# Side-chain swaps in a minibinder against an Imm8 family immunity protein

The target is an Imm8 family immunity protein from Alphaproteobacteria.

Target sequence: MKAEIKRFCIWDDHSQQFYPEDPEYFFAMVDMDIGPADSEGGDIFTLMVCTPRWFEENIMTSRPDEPTHETVRKNIFGRHYLFVHTYDEDEIEKEVQWIVDRVKGKDWGEIAPRLSRYFGWEYEDYNQYGGLPASF

Starting binder: GMTREEVLEAIRELTENFINNMEALAEFAEEVASSEEPYKSDETEIEINYMWITRRFPLLLERLFKALEAVQ

Predicted complex (target, then binder):
């Protein structure tokens, strides 16, 4: 069985292209429908995409509002992130397509869990992002 | 396929999960806002989780409504 991307969308604006002001400093969310190539529909998968500079400054480094307080650095598991050097929607889609094309299985029950190694699968916990407590 | 009752229960569970997740996020945001030294990384985490929760709920709900139509 082969998987197929049925829908690929970056950011919340369904009708607008996402363009970061600085293509080397951004965060975006990708929503996808991925399912069996020989049927309609699929499961929802989500991917966070950012540049290493953005991730360092916004996730791994906490700067206090007060200039006299220390900058705190955090260790973070980067689950369901694609790190890119610069924003290029076509290259982001190519990276996702490469994974989807490579994942094989006898049925969807084998393929979907393997895709979840890379993308946030809809049957995963709703709150497994951003270092927030797992209770979300 | 799912029965009509199963689809309705899934809608109820999805809605409850959305409410619970939004309440938990609001509690975390209040904790961050009351901090003497709020950090940008905490504010970023709030924004990412807000986007995650609010983006997935409409998509999942739409799929369940389509399933409900299929079993009528």
């Amino acid at each position: 069985m082969k998987a197929e991307i049925k829908r690929f969308c970056i950011w919340d604006d369904h009708s607008q292209q996402f363009y970061p002001e600085d293509p080397e400093y951004f965060f975006a969310m990708v929503d996808m429908d991925i399912g069996p190539a020989d049927s309609e529909g699929g499961d929802i998968f989500t991917l966070m995409v950012c540049t290493p500079r953005w991730f360092e400054e916004n996730i791994m480094t906490s700067r206090p509002d007060e200039p006299t307080h220390e900058t705190v650095r955090k260790n973070i598991f980067g689950r369901h992130y694609l790190f890119v050097h610069t924003y290029d929607e076509d290259e982001i889609e190519k990276e996702v397509q490469w994974i989807v094309d490579r994942v094989k299985g006898k049925d969807w029950g084998e393929i979907a869990p393997r895709l979840s190694r890379y993308f946030g699968w809809e049957y995963e916990d709703y709150n497994q992002y951003g270092g927030l407590p797992a209770s979300f | 396929g799912m029965t009509r009752e199963e689809v309705l229960e899934a809608i109820r569970e999805l809605t409850e999960n959305f409410i619970n997740n939004m309440e938990a996020l609001a509690e975390f945001a209040e904790e961050v806002a009351s901090s003497e030294e709020p950090y940008k990384s905490d504010e970023t985490e709030i924004e990412i989780n807000y986007m995650w929760i609010t983006r997935r709920f409409p998509l999942l709900l739409e799929r369940l409504f389509k399933a409900l139509e299929a079993v009528q």

Every structure and binding outcome here is a computed prediction, with no experiment behind it.

## T44I

The starting binder is our first template. Its T44, on helix 2, rests against target W54, N58 and I59 and hydrogen-bonds to the N58 backbone. Honestly, the T44I variant looks like a step backward in predicted binding. It has no reliable docked position, perhaps because isoleucine lacks the hydroxyl for that bond.

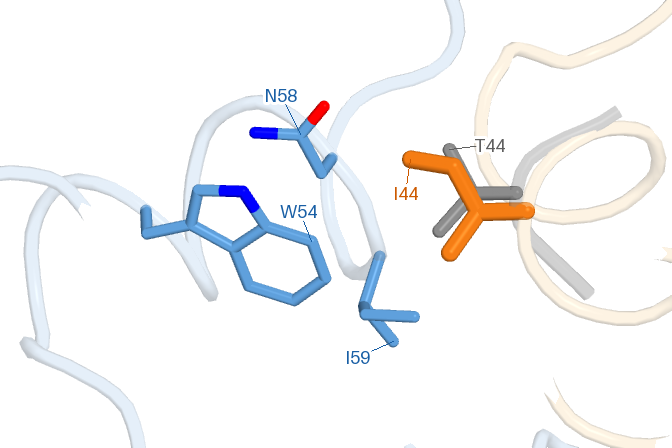
T44I overlaid on the template's pose, with the old side chain gray, the new one orange and target W54, N58 and I59 blue. In every panel, a dashed line is a polar contact in that particular model; the discussion ignores those that don't recur across predictions.

## L25R

Binder L25, on helix 1, makes no consistent target contact. As a result of L25R, predicted affinity decreases. No convincing complex forms, and the contacts don't explain why.

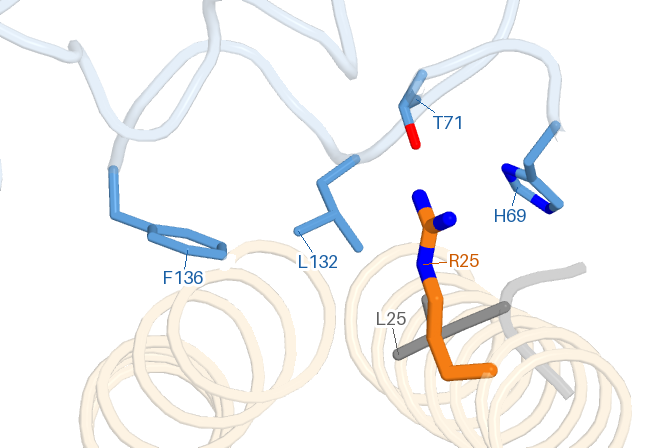
L25R with target H69, T71, L132 and F136.

## L60P

Binder L60, on helix 2, leans on target I44 and E122. The predicted consequence of L60P is weakened binding. Docking becomes uncertain, probably because proline, lacking a backbone NH, disrupts the main binding helix.

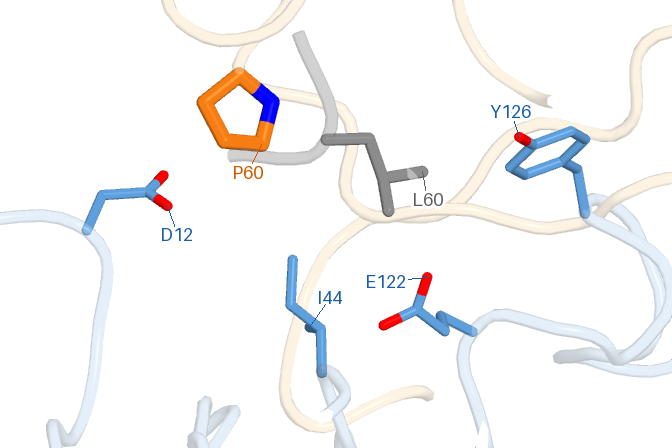
L60P overlaid on the template's pose, with target I44, E122 and Y126.

## I48M

Binder I48, on helix 2, sits against target F27. Following I48M, the target is expected to be bound less well than by the template. The variant cannot be placed with confidence; flexible methionine may fit the aromatic ring less snugly than branched isoleucine.

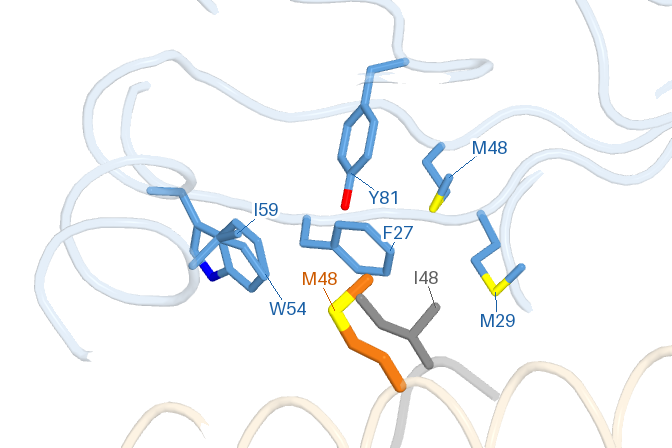
I48M with target F27, M29, M48 and W54.

## P38K+R63F

Binder loop residue P38 grazes target R63, P64 and D65. The binder's own R63, on helix 2, forms salt bridges with target D43 and E122 and a hydrogen bond to Y123. Swapped into the template, P38K+R63F impairs predicted binding. No clear binding mode remains. I suspect the lost salt bridges, but the two swaps aren't separated.

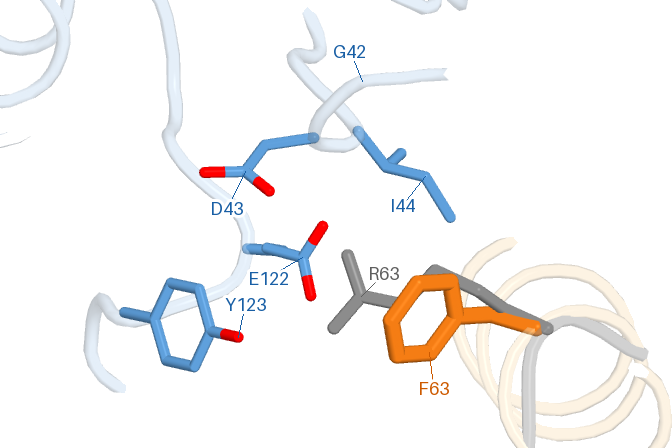
R63F overlaid on the template's pose, with target D43, E122 and Y123.

## E45V

Binder E45, on helix 2, only brushes target L132. The E45V variant looks like a setback in the prediction. Its placement is unreliable, which so slight a contact doesn't explain, although valine's poor helix propensity might.

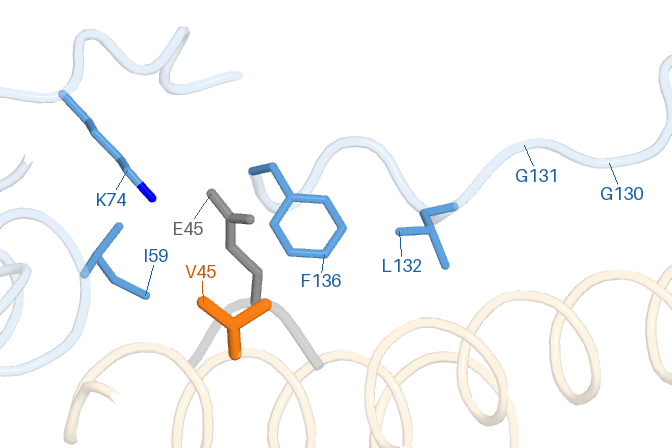
E45V with target I59, K74, L132 and F136.

## D42Y+W52K

On binder helix 2, D42 pairs with target K74, while W52 nestles against target M29, T46, G120 and Y129. As a result of D42Y+W52K, computed affinity falls. The model offers no trustworthy complex. Losing the salt bridge could be responsible, as could replacing a broad aromatic surface with a charge.

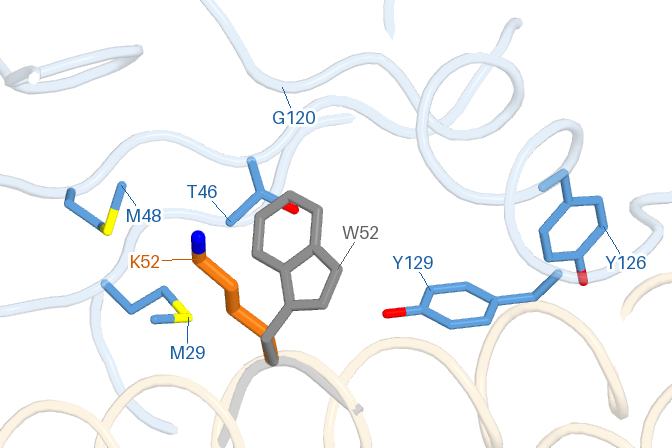
W52K with target M29, T46, G120 and Y129.

## L60Q

Binder L60, against target I44 and E122, now becomes glutamine. The predicted consequence of L60Q is greatly strengthened binding, and this variant becomes the template. Q60 hydrogen-bonds to target E122, the binder shifts, and its R56 loses a hydrogen bond to the target W121 backbone. An amide plausibly suits the neighboring carboxylate better than leucine does, though the repositioning may matter as much.

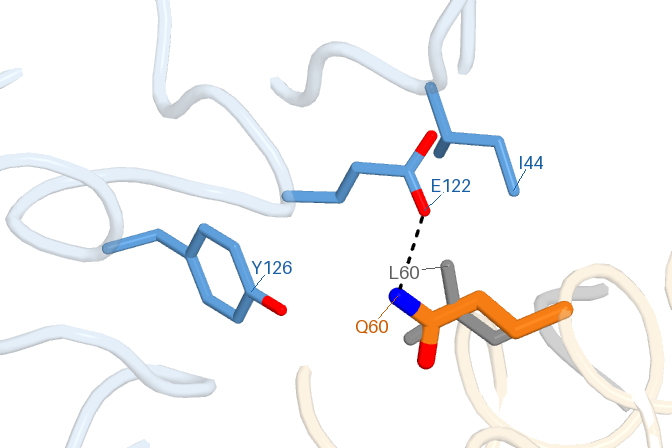
L60Q with target I44, E122 and Y126.

## S41D

Binder S41, near the start of helix 2, touches target I59. Following S41D, the target should be held less tightly than by the template, the model predicts. The binder shifts, and D41 makes a backbone hydrogen bond to target S62 in place of the I59 contact. A carboxylate may be unwelcome beside that hydrophobic side chain.

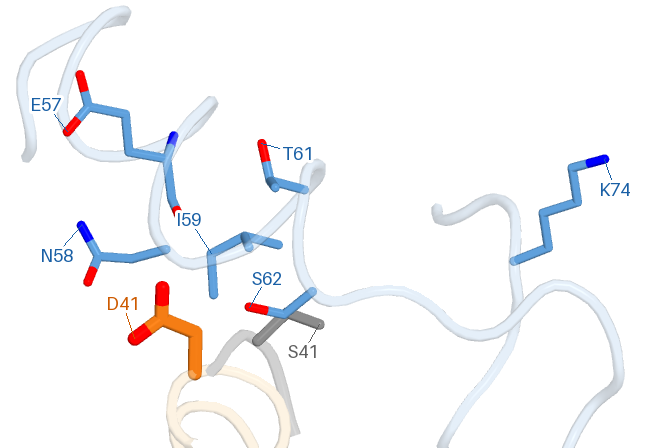
S41D with target N58, I59, S62 and K74.

## Y39A+R63K

Binder Y39, in the loop, lies against target S62 and P64; binder R63 now pairs with target E122 and hydrogen-bonds to Y123. Swapped into the template, Y39A+R63K boosts predicted binding, and both swaps carry forward.

A39 hardly reaches target S62. K63 bridges target D43 and E122, hydrogen-bonds to the G42 backbone and touches I44. Elsewhere, binder F28 meets target H69 and V72, and binder E45 gains a salt bridge to target R63. Lysine may fit the acidic patch better, or the trimmed loop may let the binder settle; neither swap can take the credit alone.

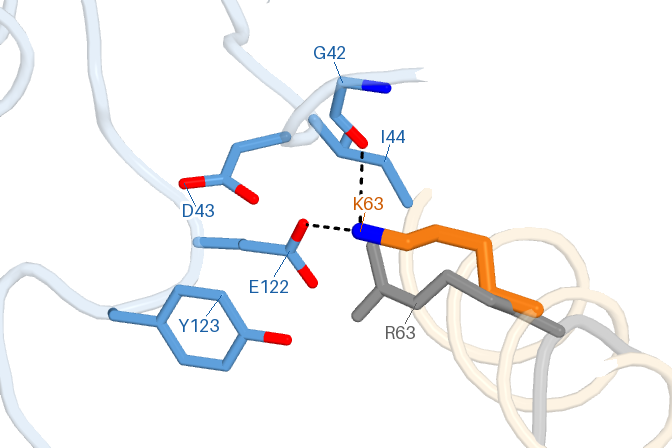
R63K with target G42, D43, I44 and E122.

## D42M+K63L

Binder D42 now just skims target T68 and V72, whereas binder K63 engages target G42, D43, I44 and E122. Honestly, the D42M+K63L variant looks like a large step backward in modelled binding. It finds no dependable position. Leucine's inability to form salt bridges is the likelier cause, though D42M may contribute.

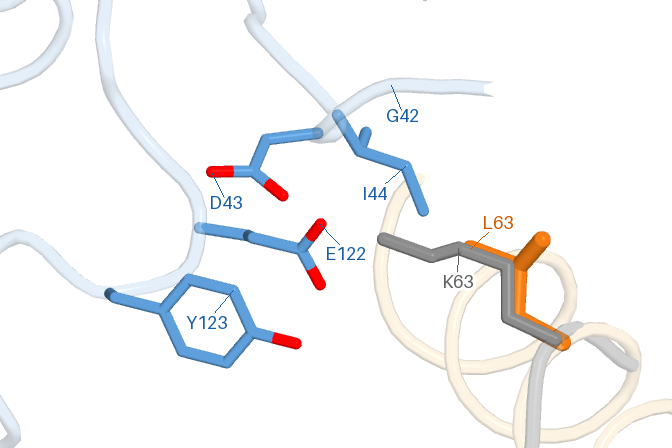
K63L overlaid on the template's pose, with target D43, I44 and E122.

## E47I

Binder E47, on helix 2, has no regular partner on the target. As a result of E47I, predicted affinity drops sharply. The docking is unresolved, and the contacts offer no explanation. Possibly the glutamate supports the binder's own fold.

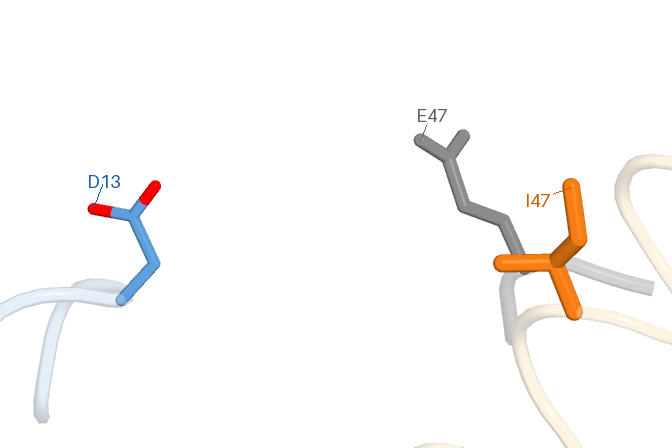
E47I with target D13.

## Q60S

Binder Q60 lies against target I44 and hydrogen-bonds to E122. The computed consequence of Q60S is much weaker binding. No credible complex emerges. Serine is polar too, but is probably too small to cover I44 or reach E122.

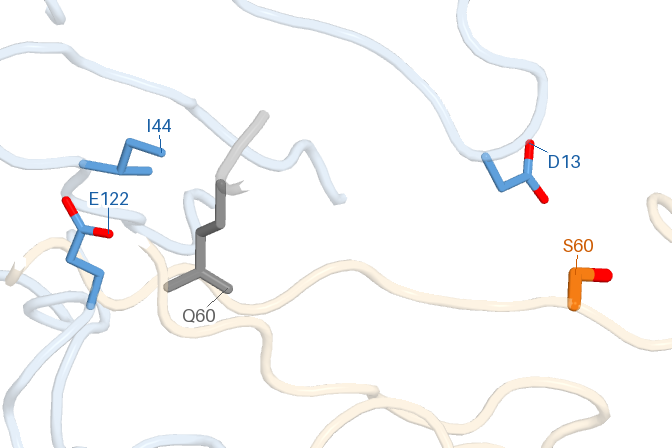
Q60S overlaid on the template's pose, with target D13, I44 and E122.

## R56Y

Binder R56, on helix 2, hydrogen-bonds to target T46 and the G120 backbone and rests on E122. Following R56Y, the target is predicted to be bound more weakly than by the template. Y56 contacts target E122 and F136 but makes neither hydrogen bond. Binder M51 picks up target D12, and binder W52 trades target G120 for W11. The new packing apparently cannot replace arginine's polar anchoring.

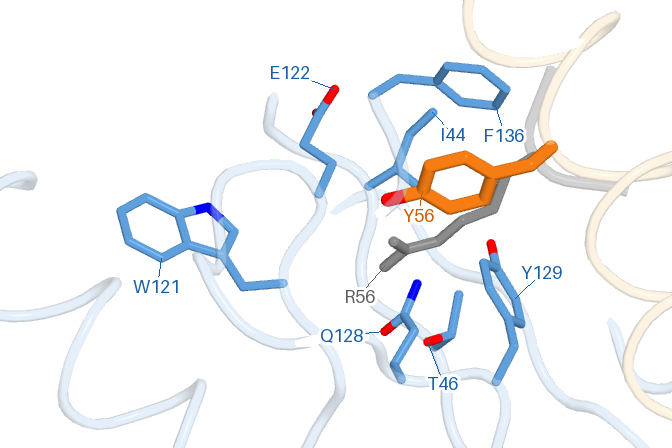
R56Y with target T46, W121, E122 and F136.

## K63E

Binder K63, which bridges target D43 and E122 and contacts G42 and I44, has its charge reversed. Swapped into the template, K63E impairs modelled binding. E63 sits close to target E122, and repulsion probably outweighs the hydrogen bond that binder R56 regains to the target W121 backbone. This single swap supports a preference for positive charge here.

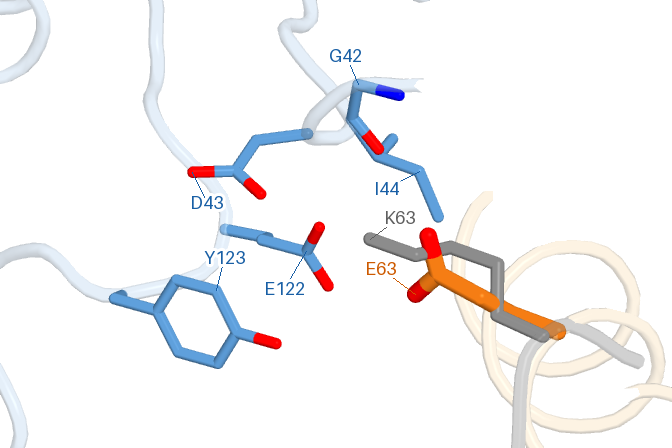
K63E with target D43, I44 and E122.

## Q60V

Binder Q60, with its contact on target I44 and hydrogen bond to E122, becomes valine. Honestly, the Q60V variant looks like an improvement in predicted binding, and it becomes the template.

V60 fits against target I44, E122 and Y126. On binder helix 1, A10 and E13 gain contact with target Y126, and L14 with target D125. Some packing is lost: binder N49 on target F136, binder R56 on target E122, and binder K63 on target I44. Glutamine's hydrogen bond is evidently dispensable. Since leucine fared worse than glutamine in an earlier template, I would credit valine's compact, branched shape more than hydrophobicity alone.

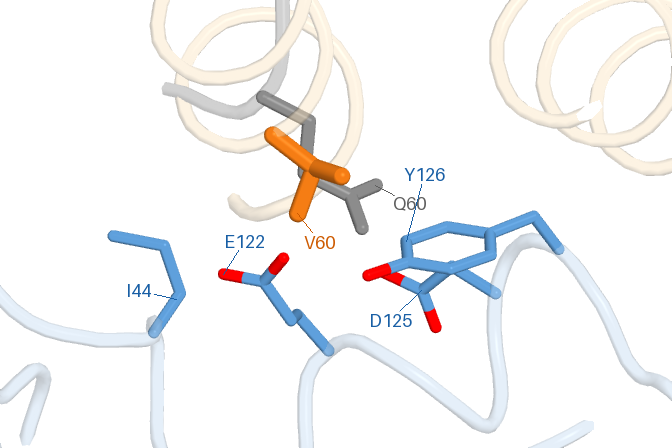
Q60V with target I44, E122, D125 and Y126.

## S41A

Binder S41 now touches target I59 and R63. As a result of S41A, expected affinity decreases, so serine stays. A41 instead makes a backbone hydrogen bond to target S62, binder D42 meets target V72, and binder R55 approaches the like-charged target R7. Alanine and aspartate both lose the I59 contact, suggesting that serine helps seat this end of the helix.

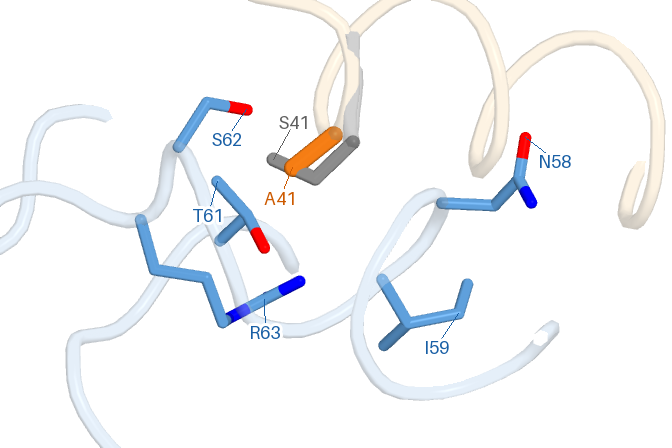
S41A with target I59, S62 and R63.

## The design with Y39A+L60V+R63K

The best design overall carries Y39A+L60V+R63K, with position 60 reached by way of glutamine. It is predicted to bind far better than the starting binder, and its interface is modelled with confidence.

Final sequence: GMTREEVLEAIRELTENFINNMEALAEFAEEVASSEEPAKSDETEIEINYMWITRRFPLVLEKLFKALEAVQ

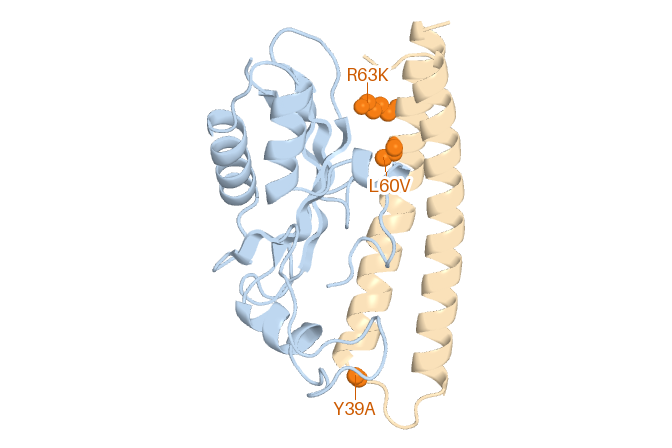
The whole complex, with the target pale blue, the binder pale orange and the Y39A+L60V+R63K side chains as orange spheres.

The predictions favor an interface carried by binder helix 2, with a hydrophobic center: I48 and M51 on target F27, W52 among target M29, T46, M48 and H80, and L59 on target I44. Helix 1 adds support, notably at target D125 and Y126.

Around that center, they favor specific polar anchors on the binder: serine at 41 and threonine at 44 beside target I59, arginine at 56 bonding to target T46, D125 and the G120 and W121 backbones, and a positive charge at 63 facing target D43 and E122. Lysine serves there, although its advantage over arginine is seen only alongside Y39A. At binder position 60, compact valine does best, and glutamine also works well.

The predictions argue against proline or serine at binder position 60, an acid at 63, tyrosine at 56, methionine at 48 and losing the hydroxyl at 41 or 44. They also advise care with seemingly idle residues: swaps at binder L25, E45 and E47 all lower predicted binding, and L25 and E45 end up contacting target L132 and R63, respectively.